Researcher: A loop methionine sits amid the strands of this site on a Caprinae lipocalin/cytosolic fatty-acid binding domain-containing protein.

The target is: MKAVFLTLLLGLVCAAQEAPAQPESSEITAKWYTIYMAADHKEKIEEGGPLRTYFRQLECIDSCEKMSITFILTNYDSCTLITVVAQRAEENVYHVDYMGKNSVQLIPASESMLVFYAENFDGEKTTKVTYALGKGDSLSQEDIQKYEEINNERGIPNENTEDGSNTDNCPK

The starting nanobody is: QVQLVESGGGLVQAGGSLRLSCAASGSIFSNSLRGWYRQAPGKQRELVAAIVSDRVLYYADSVKGRFTLSRDNAKNTVYLQMNSLKPEDTAVYYCNVPKEESYWGQGTQVTVSS

Structure prediction before any mutation:
């Protein structure tokens, strides 16, 4: 379900995507936890996969010209905390080097959910991945439905969704 | 202020072996992620292998079974053992640490002749 309706009149005018104004620091800077993740190449987010990412914090730097991204990688019995800094490249797009090249967009879908969308190019293939980020350990049904729609709009099969909160066994 | 130094590149015949080293100085912890990338002329840089702590997270399909990534924490050095080299492995190989700042070495040339 799209939140932008101005473009429905484009029966002869193009519909606007949920691409937007630059999100504000207040919508981004917080502790954030991965509740769900989904990818069009699901092996990348399965256990042991290079994009299976458990978020901990996002922070705008320099009026969101940079974004600090803090997350945990697991490898079965260990937790590794990693922080990378993304650079704003366009109004709503960040670039960061992590397991290849990444283009990142943030979608503040509600007061309680931020969707982190990335296109990762590892040198051989591009993977589209979303992380549904919440403030606690669960999302409302309304937010889950919004997340599913965001995946549909990007061609990410919702059957490729992995549980983040019940599989996150690392310190919060 | 992390500094990365790659070494071990050179010219080798197809079927041969090389061992690349990535020595790090500065504030790198043993559990940091380190990646090897390569870039052939006219191609985009590609991820070859990555290690966190003492466990390899990733090998590219083109190198699985031929390349082995390992770490010596006492020397703060990551090694890429490259066996059964092919001409298509010819590239500049770069070491990377994706911390708050993404740190890259200067690269080491690997040339595989047929």

Numbering each chain sequentially, how do they meet?

Modeller: That methionine, target M99, lies against binder L47, A50 and Y58. Binder L33 and P98 touch target Y98, while the CDR3 backbone pairs with a target strand. However plausible, all structures and binding effects here are computed, not measured.

Researcher: What does L57A+E100L+S102N do?

Modeller: It scores far below the start, with no reliable pose. In CDR3, E100 had backbone hydrogen bonds to target T83 and V85, whereas binder L57 and S102 only graze the surface. No single substitution can be blamed.

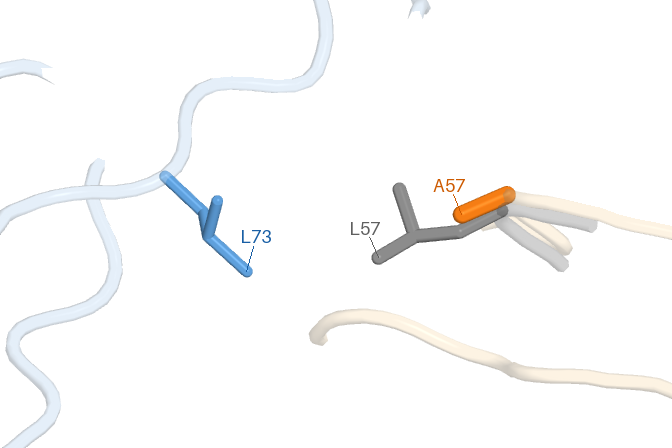
L57A overlaid on the earlier pose near target L73, with the old side chain gray, the new orange and the target blue. Dashes in these pictures mark polar contacts in a single prediction; some don't hold up in repeat predictions, and the text doesn't count them.

Researcher: And E100G alone?

Modeller: It is far more likely to bind, by the model, and becomes the current lead. Glycine keeps the backbone bonds to target T83 and V85, though the packing on V85 goes. Binder V52 gains contact with target L73, L57 with target P50, and S62 hydrogen-bonds to target E124. Glycine's flexibility may let the nanobody settle better.

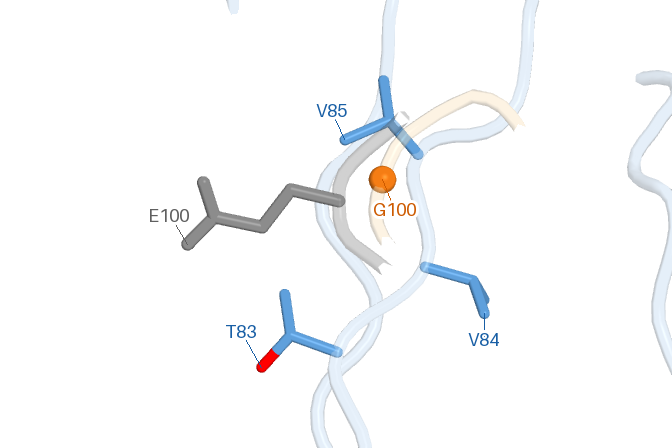
E100G beside target T83, V84 and V85.

Researcher: What about L57W+Y58M in CDR2?

Modeller: That scores far below the current lead. Tryptophan trades target P50 for G48, G49, L73 and T74, but methionine loses the tyrosine's contact with target M99 and its hydrogen bond to D122. Broader coverage at 57 apparently fails to compensate.

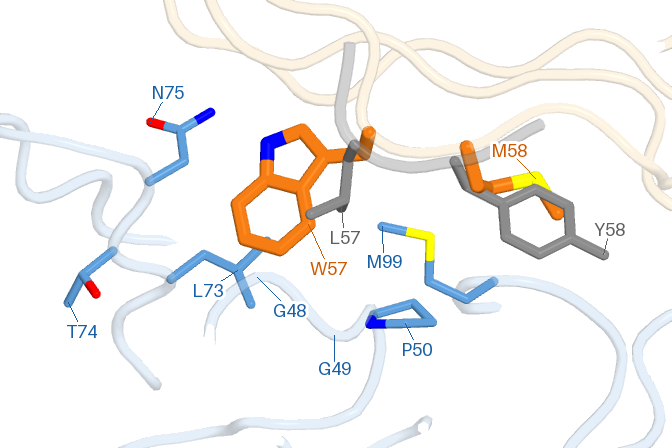
L57W+Y58M with target G48, G49, P50, L73 and M99.

Researcher: How does F29S+V52T+Y58F fare?

Modeller: It is far less likely to bind, by the model, and its placement is uncertain. F29 in CDR1 had no lasting contact, while V52 lay against target L73, N75 and T80. Phenylalanine lacks the hydroxyl for bonding to target D122, but the cause remains unresolved.

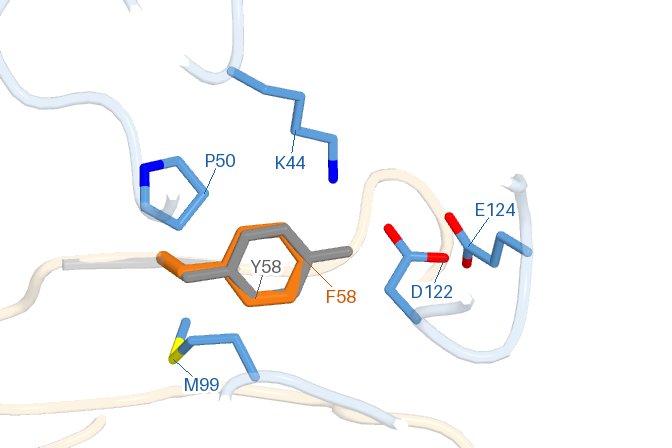
Y58F overlaid on the earlier pose near target P50, M99 and D122.

Researcher: What happens with P98Q in CDR3?

Modeller: It scores below the current lead. Glutamine exchanges proline's contact with target Y98 for packing on V84 and a hydrogen bond to the D97 backbone. Binder L33, V52 and L57 lose hydrophobic contacts, which may outweigh that gain.

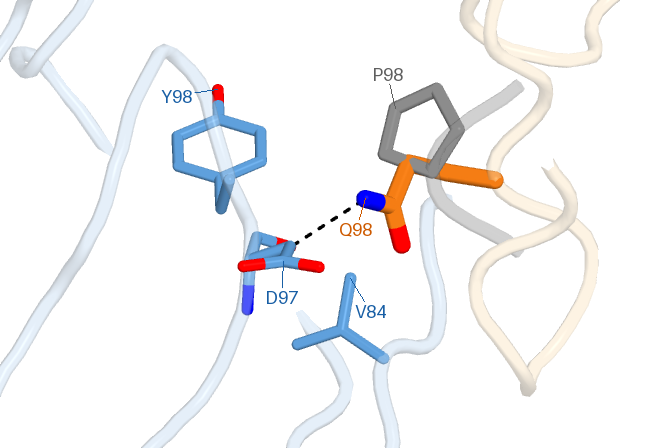
P98Q among target V84, D97 and Y98.

Researcher: And the combination V52T+P98Q+K99Q?

Modeller: This scores above the current lead and replaces it. Binder Q98 again reaches target V84 and D97, position 99 still just brushes target T83, and T52 sits more loosely than valine. New hydrogen bonds join binder N31, D54 and S102 to the target's L81 backbone, T80 and D97, respectively. Since P98Q alone loses ground, its value seems to depend on its companions.

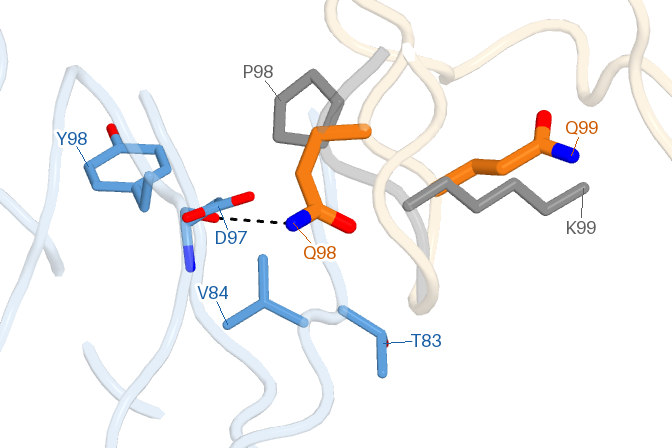
P98Q+K99Q with target T83, V84, D97 and Y98.

Researcher: Where does T52Y+L57H+Q98R land?

Modeller: Far below the current lead, without a dependable pose. It replaces a leucine resting on target P50, L73 and M99, and the glutamine bonded to target D97. Tyrosine and arginine might crowd the interface, though no contacts confirm this.

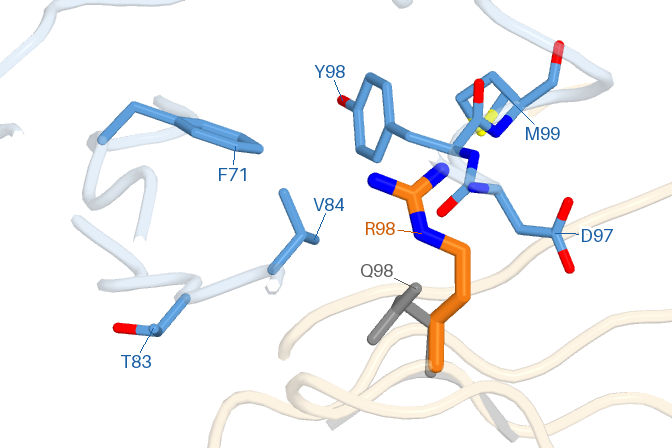
Q98R overlaid on the earlier pose near target V84, D97 and Y98.

Researcher: What comes of V56M+Y58H?

Modeller: Binding is less likely, by the model. Methionine reaches target L73 and N75, where valine had no stable contact. However, position 58 shifts from target M99 to P50, and binder L57 also leaves M99. The smaller, more polar histidine may cover this greasy patch poorly.

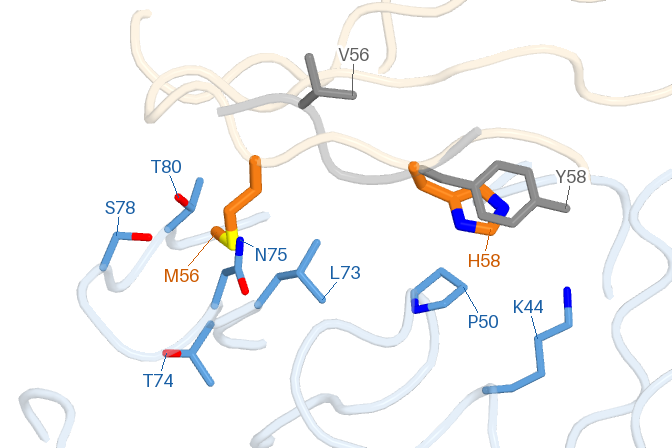
V56M+Y58H with target P50, L73 and N75.

Researcher: How about L33Y+D54L+Q99D?

Modeller: It scores far below the current lead. Y33 in CDR1 adds a bond to the target M99 backbone, and D99 remains peripheral. Leucine lies along target S78, C79 and T80 but cannot make aspartate's hydrogen bond to T80. Binder G100 also loses its bond to target V85, so the lost polar contacts may outweigh the additions.

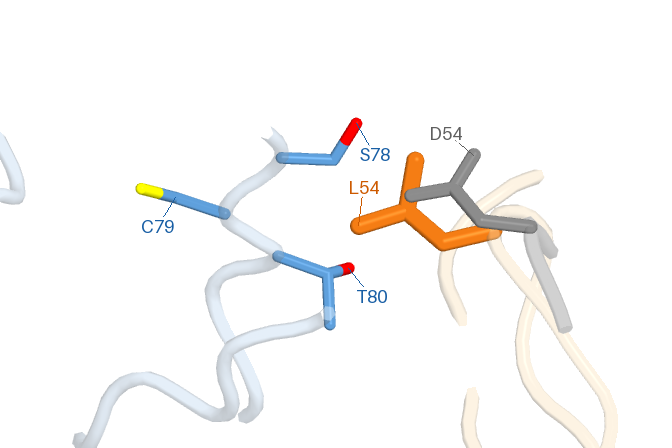
D54L beside target S78, C79 and T80.

Researcher: And D54G by itself?

Modeller: That is far less likely to bind, by the model. Glycine loses the hydrogen bond to target T80 and makes no stable contact instead. This isolated substitution suggests that aspartate anchors CDR2 by accepting a bond from the threonine hydroxyl.

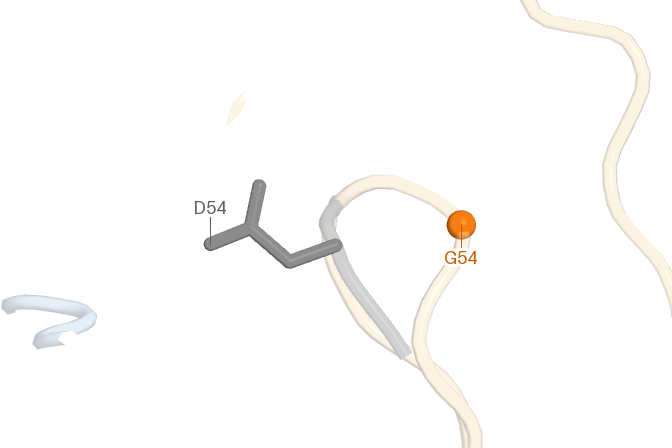
D54G, with the old binder overlaid on the new pose.

Researcher: What does the round with R55G+Y58F+Q98V show?

Modeller: It scores about level with the current lead, which stays. Phenylalanine keeps target M99 and spreads over G48, G49, P50 and L73. Glycine gives up arginine's contact with target N75, while valine keeps target V84 but loses the D97 bond. Gains and losses may cancel.

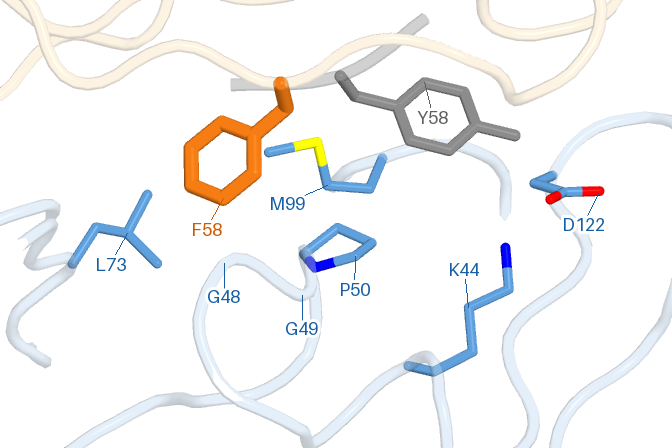
Y58F with target G48, G49, P50, L73 and M99.

Researcher: What about S32N+S102T?

Modeller: It is more likely to bind, by the model, and becomes the current lead. The direct contacts hardly explain why: position 32 in CDR1 now grazes target T80 and I82, and T102 in CDR3 loses serine's bond to target D97. The benefit may be indirect, as binder L33 meets target M99, framework Y37 bonds to that residue's backbone, and T52 settles against target L73.

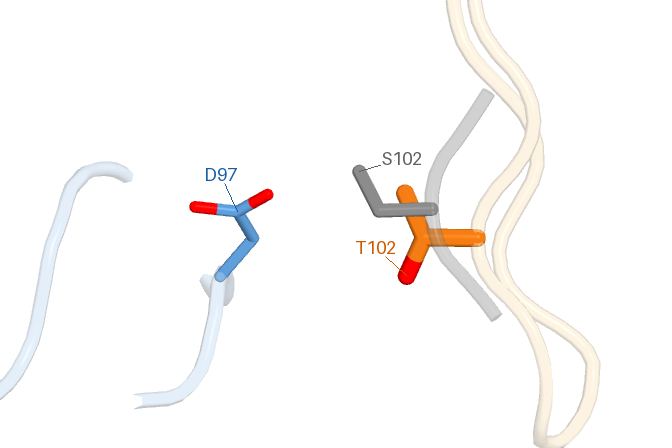
S102T beside target D97.

Researcher: How does L33H+Y58K+G100D compare?

Modeller: It scores far below the current lead, and no convincing pose emerges. L33 had covered target Y98 and M99, and Y58 the patch around target P50, L73 and M99. Polar replacements probably suit those surfaces poorly, and aspartate may disturb the backbone pairing at binder position 100.

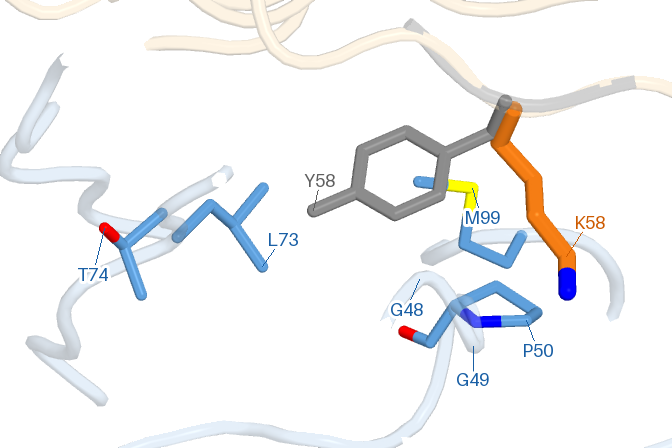
Y58K overlaid on the earlier pose near target P50, L73 and M99.

Researcher: And A50Q+S53V+V56I in CDR2?

Modeller: Binding is far less likely, by the model. Position 50 still touches target M99, but 53 loses its slight contact with target T80, and 56 leaves target T74 and N75. Binder L33 and Y37 lose their hold on M99, perhaps because the larger side chains shift the fit.

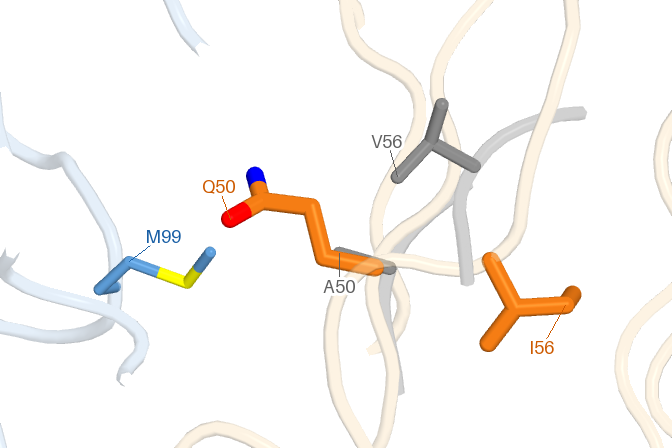
A50Q+V56I near target M99, with the old binder overlaid on the new pose.

Researcher: What does L33F do?

Modeller: It scores far below the current lead. Phenylalanine touches target Y98 and M99 as leucine does, yet binder Y37 loses its bond to M99, and T52 loses its packing on target L73 and bond to T80. The ring may wedge the surfaces apart.

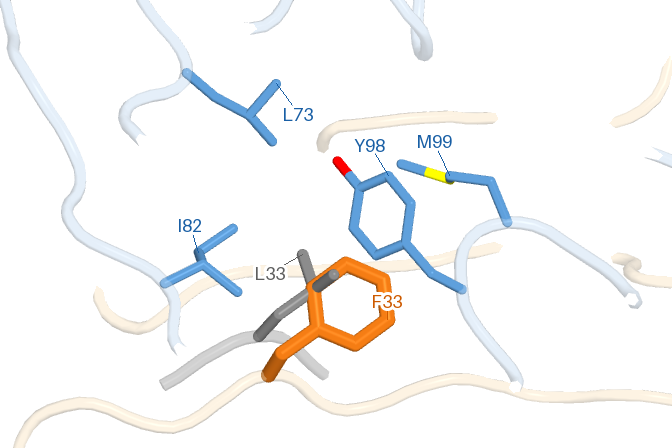
L33F among target L73, I82, Y98 and M99.

Researcher: Which design is best overall?

Modeller: The one carrying S32N+V52T+P98Q+K99Q+E100G+S102T, which scores far above the start and has a confidently predicted interface.

Its sequence is: QVQLVESGGGLVQAGGSLRLSCAASGSIFSNNLRGWYRQAPGKQRELVAAITSDRVLYYADSVKGRFTLSRDNAKNTVYLQMNSLKPEDTAVYYCNVQQGETYWGQGTQVTVSS

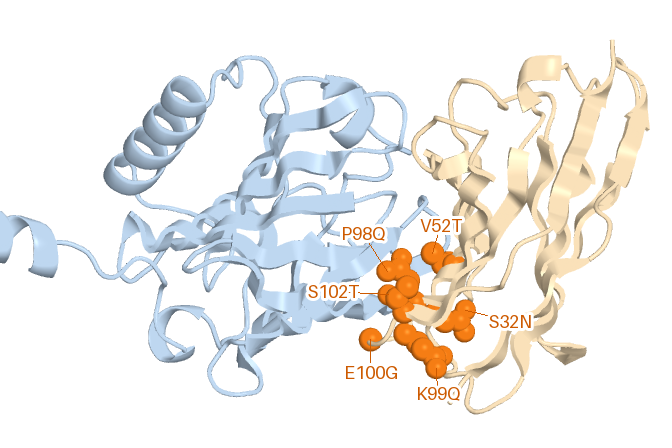
The final complex, with the target pale blue, the binder pale orange and side chains changed from the start as orange spheres.

Researcher: What does this target want from a binder?

Modeller: The predictions favor close hydrophobic cover of target M99 by binder L33, L47, a small A50 and an aromatic ring at 58, where phenylalanine is tolerated in one combination. Framework Y37 and L47 add hydrogen bonds to the target backbone. In CDR2, they favor aspartate at 54, bonding to target T80 alongside T52. In CDR3, they favor glycine at 100, paired with target T83 and V85, while glutamine at 98 suits only some combinations.

They disfavor phenylalanine at 33 and removing the side chain at 54. Less certainly, since those substitutions come in groups, they also disfavor methionine, histidine or lysine at 58 and added bulk at 50, 52 or 57.